Side-chain swaps in a minibinder against a YbjN domain-containing protein

The target is a YbjN domain-containing protein from an Actinomycetota bacterium.

Target sequence: MTRCVSRSDYVSESLAVVNSKELVKFLEDNDIAYQVANDSTVIVTFSGNHRKTITVVCSTGQRYLRMESFIARNPDENHQVVYRWLLEQNVKIPMASYGVDQFGDIYLRSSMLTSTVTPDVLDQVLGVFARNSEESFNVILELGFRQAIEREWAWRTSRGMSTENLEAFSHLINELD

Starting binder: MEFTPEERERLEQARDALREGRFDGSNIPTGINPDDPKLAAFLFYIRRGDYEAAQKAVEEILR

Modelled complex:
């Protein structure tokens, strides 16, 4: 009697539960820089244009893969405008959302059931972190740290120093004094 | 990475508070680099309220 091939043979690539070792294997297979912090925590790093380093903490619990990336310190000003912008992004961003911690610092966060995490899901969610951490940086600086940017620009120009690293904010300087 | 004396003192106070079950977040140094892997893990556990893991993380940082 010939045994039939079942549908389960076609889905064998799904993992039952992702863990730190499987996460590390994925990162190595895709040449993604990482460091192991402990048995359940892996730190992923990306290079960004506006931020030199984007760091994603990845924690593999029994039930959830949790991921977090620091975005910005508690803003100096315009908190309601910043928070509205974060909420607007949360409507658009798949698999992750911005949040504010007990200190007022801004993080991008994700939680996913370990049983649903595949290599394609990991690739997609890490891309969400890398892209959104990079794209949000200047927006949050402009909205929540405007006075600090204006002071730094004035200080540099008064000393004949370069303002190249502030060029994205030149429209703030060209407004009425 | 390296810490200023003030940053190290605050981390030591956080470690002591975590050991004694009295941690309230007031001892987290401002200005430390949250992208340092050891600090990132420590801050992650603090944000989640996993103070046992936070204690282990800060003890490793200070060793």
């Amino acid at each position: 009697m010939t045994r039939c091939v079942s549908r389960s043979d076609y889905v064998s690539e799904s993992l039952a539960v992702v863990n730190s070792k499987e996460l590390v294997k994925f990162l190595e297979d895709n040449d993604i820089a990482y460091q192991v912090a402990n048995d359940s925590t892996v730190i992923v790093t990306f290079s960004g244009n506006h931020r030199k380093t984007i760091t994603v903490v990845c924690s593999t619990g029994q039930r959830y893969l949790r991921m977090e990336s620091f975005i910005a310190r508690n803003p100096d000003e315009n908190h309601q405008v910043v928070y509205r912008w974060l909420l607007e992004q949360n409507v658009k961003i798949p698999m992750a959302s911005y949040g504010v911690d007990q200190f007022g610092d801004i993080y991008l966060r994700s939680s996913m059931l370990t049983s649903t995490v595949t290599p394609d899901v990991l690739d997609q969610v890490l891309g969400v972190f890398a892209r959104n951490s990079e794209e949000s940086f200047n927006v949050i600086l402009e909205l929540g740290f405007r006075q600090a940017i204006e002071r730094e620009w004035a200080w540099r120009t008064s000393r004949g120093m370069s303002t190249e690293n502030l060029e994205a904010f030149s429209h703030l300087i060209n407004e009425l004094d | 990475m390296e810490f200023t004396p003030e940053e190290r003192e605050r981390l030591e106070q956080a470690r002591d508070a975590l050991r004694e079950g009295r941690f309230d977040g007031s001892n987290i140094p401002t200005g430390i680099n949250p992208d340092d892997p050891k600090l990132a893990a420590f801050l992650f556990y603090i944000r989640r309220g996993d103070y046992e893991a936070a204690q282990k993380a800060v003890e490793e940082i200070l060793r």

Nothing here has been assayed, so every structure and every effect on binding is a prediction.

Judged against the starting binder, Ile32→Val, Asp35→Gln and Lys56→Glu confer greatly improved predicted binding. The binder's Asp35 formed a salt bridge with target Arg51. Gln35 gives that up, keeps a backbone hydrogen bond to target Thr55, and adds bonds to Thr55 and the Phe70 backbone, as suits an amide that can both donate and accept. The pose shifts, and the binder's Gly31 and Val32 pair backbone to backbone with target Leu176. Position 56 makes no lasting contact either way. The loop probably supplies the gain, and all three swaps enter the baseline, the design that each next step builds on.

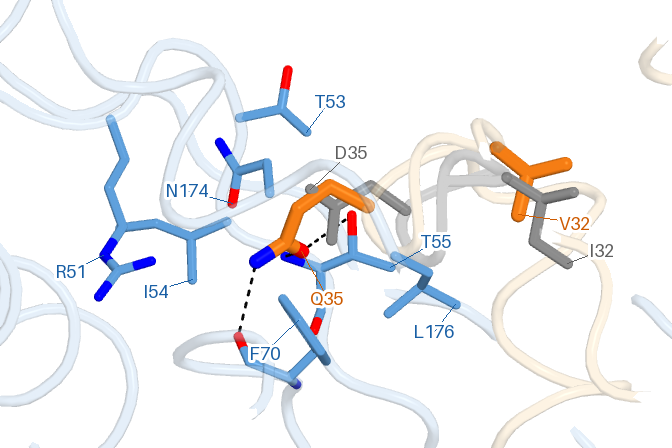
Asp35→Gln and Ile32→Val near target Arg51, Thr55, Phe70 and Leu176, with old side chains gray, new ones orange and target residues blue. Dashes in these pictures mark polar contacts in a single prediction; the text counts only contacts that most of the models share.

The next step models Gly31→Thr, Val32→Thr and Arg48→His, which appear to leave binding about the same. The pose moves and both loop positions lose their bonds to target Leu176. Meanwhile His48 replaces an arginine uncomfortably near target Arg66 and hydrogen-bonds to target Glu68. Loss and gain may cancel, and the baseline stays.

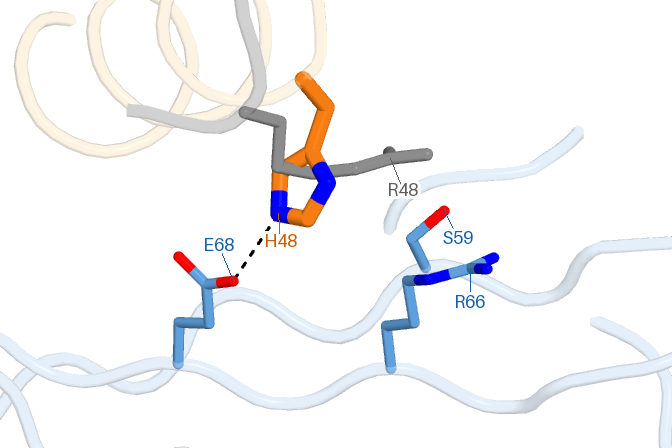
Arg48→His beside target Ser59, Arg66 and Glu68.

Gly31→His, Ala41→Trp and Arg47→Tyr yield a binder predicted to grip far less firmly than the baseline. No reliable pose emerges, so only the old contacts offer clues. The binder's Arg47 formed salt bridges with target Glu68 and Asp101, which neutral tyrosine cannot do, and its Ala41 sat close to target Ile43 and Val57, where tryptophan may not fit. The swaps are dropped.

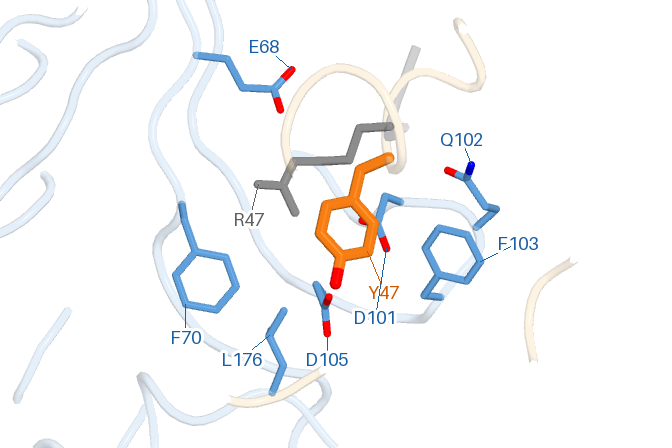
Arg47→Tyr, laid onto the earlier pose, near target Glu68, Asp101 and Phe103.

Here is what Val32→Tyr, Ala41→Val and Phe44→Trp do: they sharply lower predicted affinity. The binder cannot be placed with confidence. Its Phe44 lay against target Val57, Ser59 and Glu68, and a larger ring there, with a branched residue one helical turn away at 41, could hold the helix off the target's sheet. None is kept.

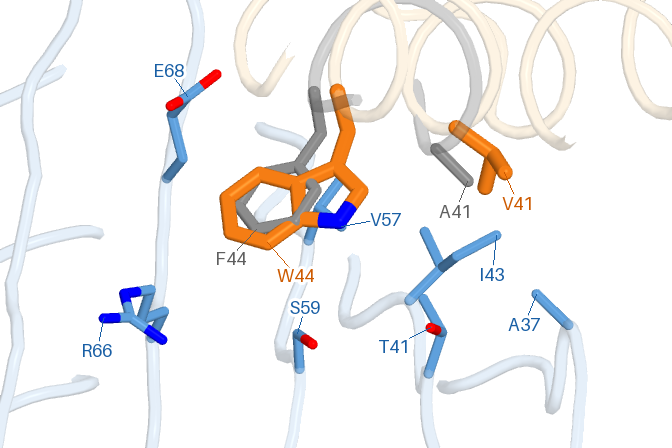
Phe44→Trp and Ala41→Val facing target Ile43, Val57, Ser59 and Glu68.

Against the baseline, Ala40→Ile, Ala41→Ile and Ile46→Glu confer much diminished predicted binding, with no trustworthy pose. Both binder alanines only grazed the target around Ile43 and Val57, but light contact need not mean spare room. Glutamate also puts a charge where the binder's Ile46 met the greasy ring of target Phe103. Either problem could matter, and the baseline stands.

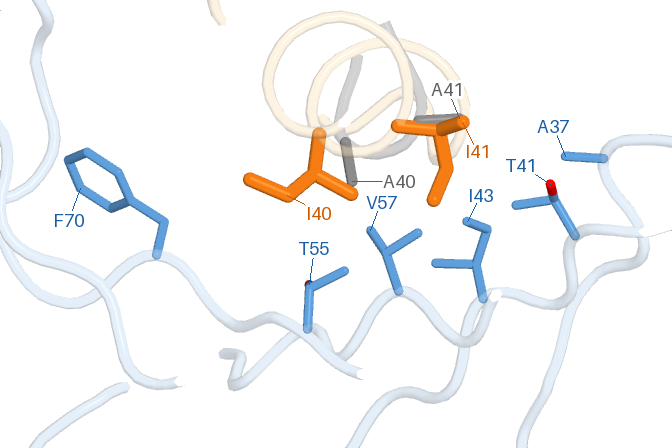
Ala40→Ile and Ala41→Ile, laid onto the earlier pose, by target Ile43, Thr55 and Val57.

Modeled next are Thr30→Asn, Pro34→Asn and Ala40→Arg, and they appear to impair binding. The binder's Pro34 nestled against target Phe70, Asn174 and Leu176, whereas Asn34 finds no steady partner. Position 30 moves from target Asp177 to Phe103, and the loop's backbone bonds to Leu176 disappear. Arg40 reaches target Thr55 and Phe70, apparently too little compensation, so the swaps are discarded.

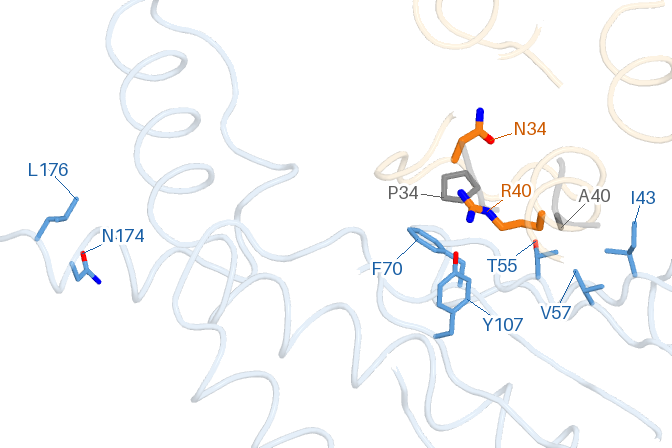
Ala40→Arg and Pro34→Asn near target Thr55, Phe70, Asn174 and Leu176.

Gly25→Asn, Arg48→Glu and Ala53→Asp yield a binder expected to grip more firmly than the baseline. Position 48 used to set a positive charge beside target Arg66, and glutamate turns that repulsion into a salt bridge, although target Glu68 is also near. The binder's Asn25 adds a hydrogen bond to target Gln102, while Asp53 just brushes target Asn38. The charge reversal is a plausible cause, though it is not tested alone. All three swaps are carried forward.

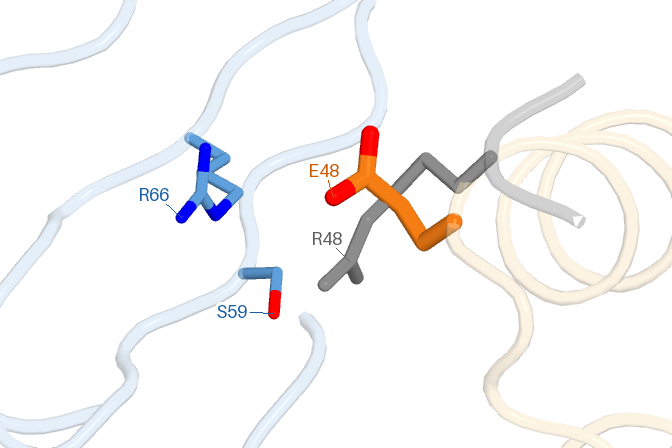
Arg48→Glu beside target Ser59 and Arg66.

As for Asn25→Thr, Pro34→Tyr and Ala41→Met, they lower predicted affinity steeply and leave no credible pose. They remove the binder amide that bonded to target Gln102, the proline resting on Phe70 and the methyl group against Ile43. Even flexible methionine may be too large at binder position 41, as tryptophan, valine and isoleucine may have been. The baseline is unchanged.

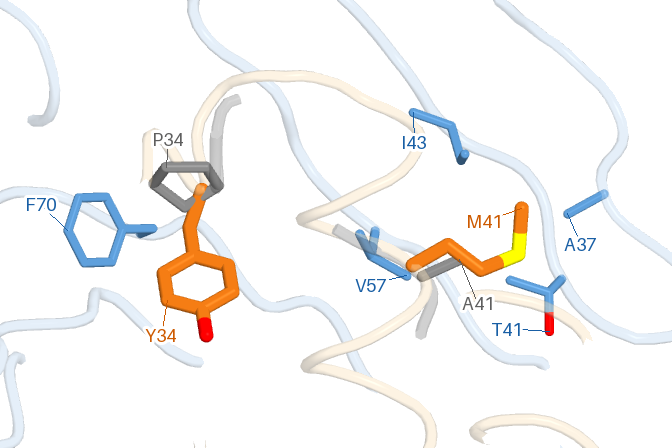
Ala41→Met and Pro34→Tyr near target Ile43, Val57 and Phe70.

Measured against the baseline in the model, Pro34→Tyr, Pro37→Ala and Ala40→Trp confer far weaker binding. Again the pose is unresolved. The binder's Pro37 lay against target Gln35 and Ile43, and losing both prolines probably costs rigidity as well as contact. Tryptophan may also crowd target Thr55 and Val57. These swaps are left behind.

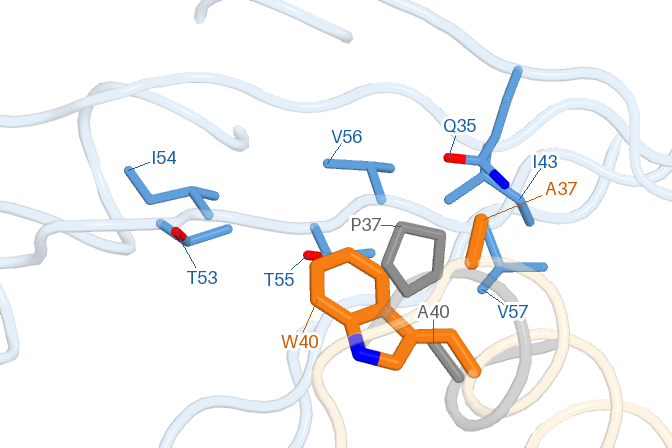
Ala40→Trp and Pro37→Ala, laid onto the earlier pose, by target Gln35, Ile43, Thr55 and Val57.

The following step models Ile28→Thr, Tyr45→His and Ala57→Ile, which appear to enhance binding. The binder's Thr28 still meets target Phe103. His45 keeps the tyrosine's hydrogen bond to target Thr41 but loses the one to Asn38, and Ile57 reaches target Ala37 and Asn38, which alanine did not. The smaller ring and longer aliphatic chain may fit this edge better together. The binder's Asp50 also gains a salt bridge with target Arg66. This design becomes the baseline.

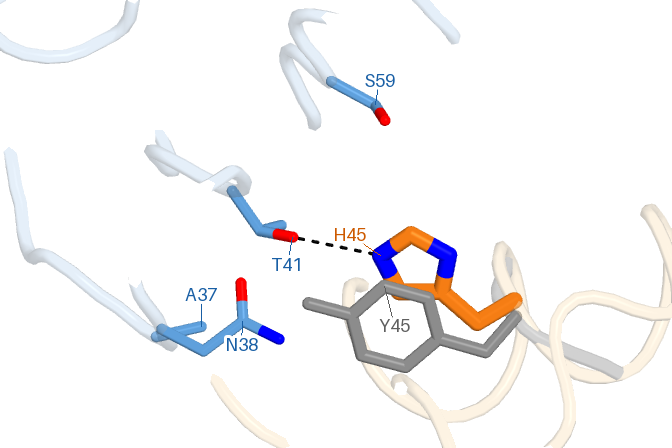
Tyr45→His near target Ala37, Asn38 and Thr41.

Glu20→Ala, Lys38→Leu and Glu60→Gln yield a binder predicted to grip about as firmly as the baseline. Position 20 stays off the interface, and Gln60 only skims target Val36 and Ala37. Leu38 settles against target Gln35 and Ala37 more closely than lysine did, but the binder's Pro37 loses its own contact with that glutamine. It looks like an even trade, and it is not adopted.

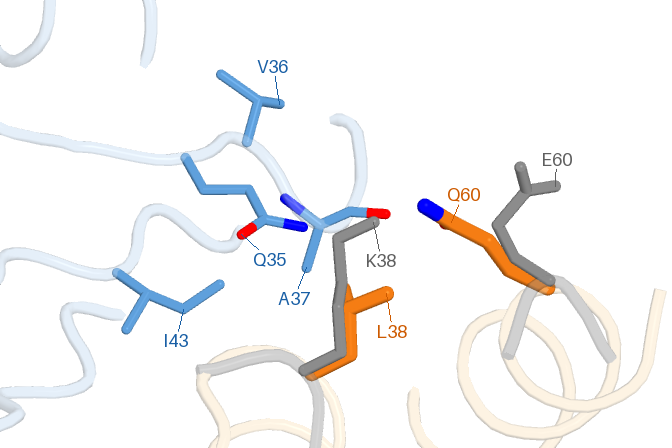
Lys38→Leu and Glu60→Gln by target Gln35, Val36 and Ala37.

Here is the effect of Pro34→Ala, Lys38→Arg and Arg47→Ser: predicted affinity falls a long way. The binder's Arg47 paired with target Glu68, lay along Asp101 and hydrogen-bonded to Tyr107, while short, neutral serine scarcely reaches Glu68. Ala34 lets go of target Phe70 and Leu176, and neighboring loop bonds break. Position 38 stays marginal, so the other swaps are the likelier causes. The baseline holds.

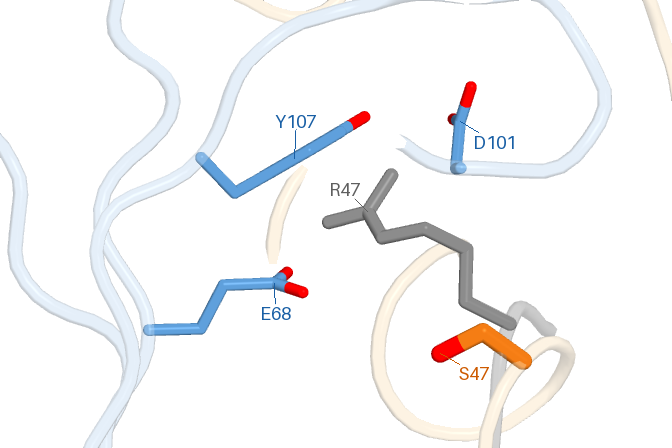
Arg47→Ser facing target Glu68, Asp101 and Tyr107.

Relative to the baseline, Phe44→Met, Arg47→Gly and Asp53→Leu confer greatly diminished predicted binding. The binder's Met44 retains the phenylalanine's neighbors and adds target Met67, but Gly47 abandons everything arginine held and may weaken the helix. Leucine cannot make the hydrogen bonds that Asp53 has by now formed with target Asn38 and Ser40. The lost polar contacts seem the best explanation, and none of the swaps is retained.

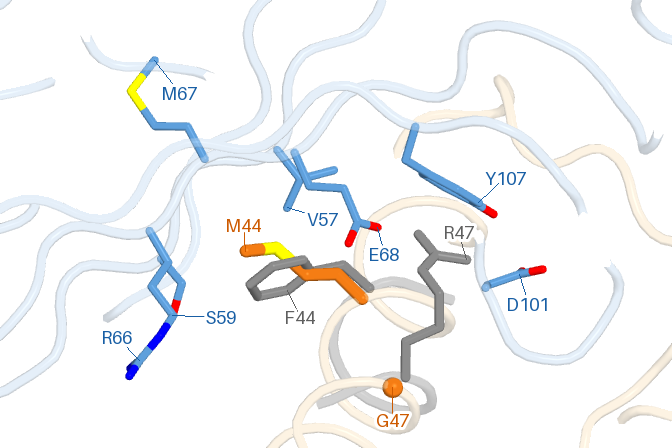
Phe44→Met and Arg47→Gly near target Val57, Arg66, Glu68 and Tyr107.

With Pro37→Ile, Glu48→Gln and Asp53→Pro modeled, binding appears severely impaired. The binder's Ile37 touches the same residues as proline. Gln48 trades salt bridges with target Arg66 and Arg109 for a hydrogen bond to Glu68, and Pro53 loses the bonds to target Asn38 and Ser40. The binder's loop also slips from Leu176 and loses a bond to Thr55, perhaps because proline at 37 helped position it. The swaps are set aside.

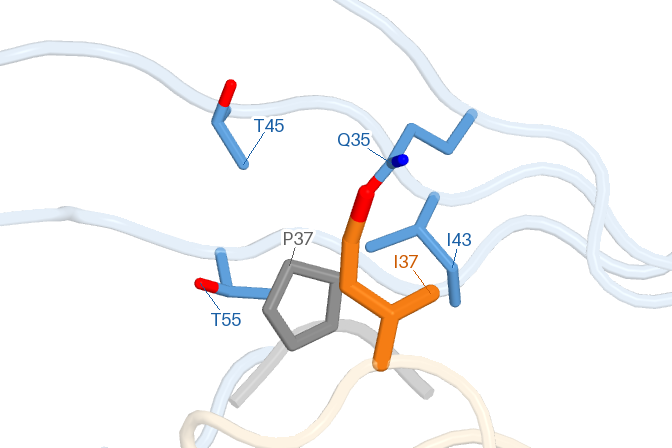
Pro37→Ile against target Gln35 and Ile43.

Pro34→Val, Leu43→Val and Glu56→Met yield a binder computed to grip much less firmly than the baseline. The binder's Val34 keeps target Phe70 but loses Leu176, and Val43 no longer even grazes that leucine. Methionine gives up the hydrogen bond Glu56 now makes to target Asn38. Loop backbone bonds to Leu176 and Thr55 vanish too, suggesting that hydrophobicity alone does not replace proline's shape. The baseline remains.

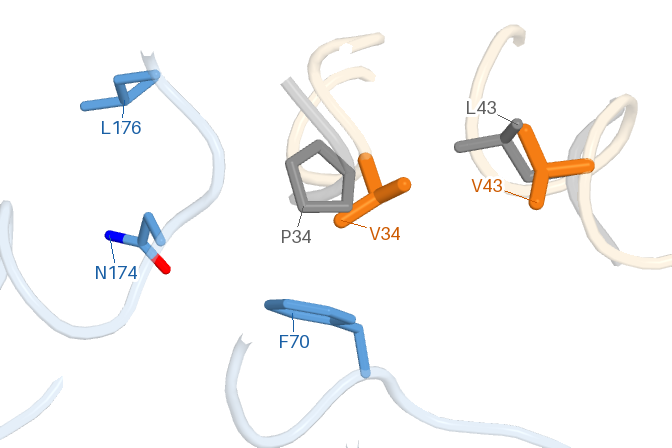
Pro34→Val and Leu43→Val near target Phe70, Asn174 and Leu176.

Here is what Gln35→His, Phe44→Tyr and Arg47→Val do: they drastically lower predicted affinity, and no dependable pose is found. Histidine may not reproduce glutamine's bonds to target Thr55 and Phe70, tyrosine adds a hydroxyl to a well-surrounded ring, and valine cannot pair with target Glu68. The blame cannot be divided, and the swaps are not kept.

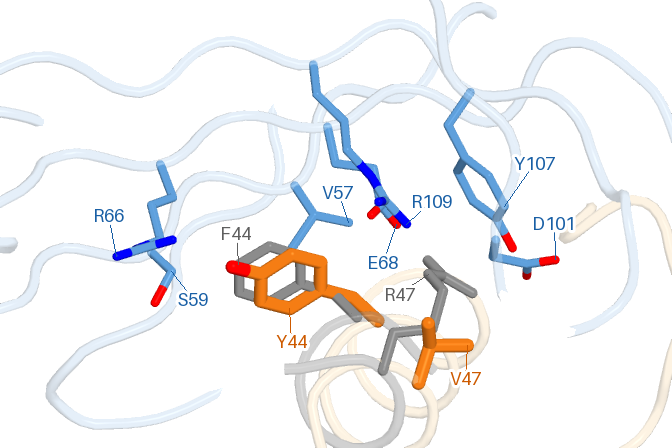
Phe44→Tyr and Arg47→Val by target Val57, Ser59, Glu68 and Tyr107.

The best design overall is the one reached in the tenth step, predicted to bind far better than the start and with a confidently modeled interface. It carries Gly25→Asn, Ile28→Thr, Ile32→Val, Asp35→Gln, Tyr45→His, Arg48→Glu, Ala53→Asp, Lys56→Glu and Ala57→Ile.

Final binder: MEFTPEERERLEQARDALREGRFDNSNTPTGVNPQDPKLAAFLFHIREGDYEDAQEIVEEILR

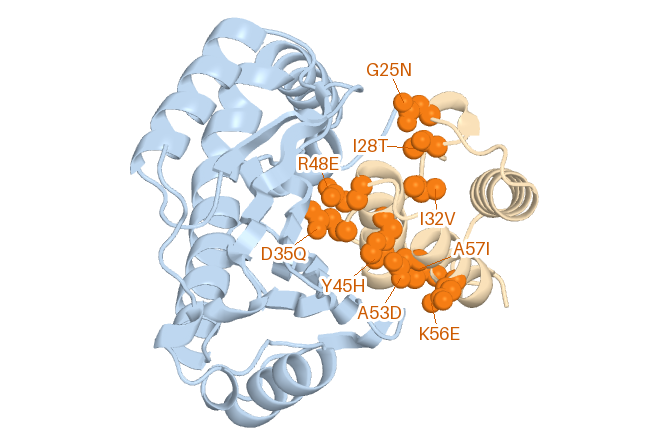
The whole final complex, with the target pale blue, the binder pale orange and side chains that differ from the start as orange spheres.

Since swaps always came in groups, preferences at single positions are inferences. Along the binder's central helix, the predictions favor matched charges: Arg47 toward target Glu68, Asp101 and Tyr107, and Glu48 and Asp50 toward target Arg66. They favor Phe44 over target Val57 and Ser59, small alanines at 40 and 41, and Pro37 against target Ile43. In the preceding loop, they favor Pro34 against target Phe70 and Leu176, Gln35 bonding to Thr55 and the Phe70 backbone, and Asn25 bonding to Gln102. Around target Asn38, Ser40 and Thr41, they favor hydrogen-bonding side chains at binder positions 45, 53 and 56, with aliphatic Ile57 alongside.

Binder positions 20, 38 and 60 look more forgiving. The predictions argue against enlarging either alanine, replacing Pro34, Pro37, Phe44 or Arg47, removing the acid at 53, or placing a positive charge beside target Arg66.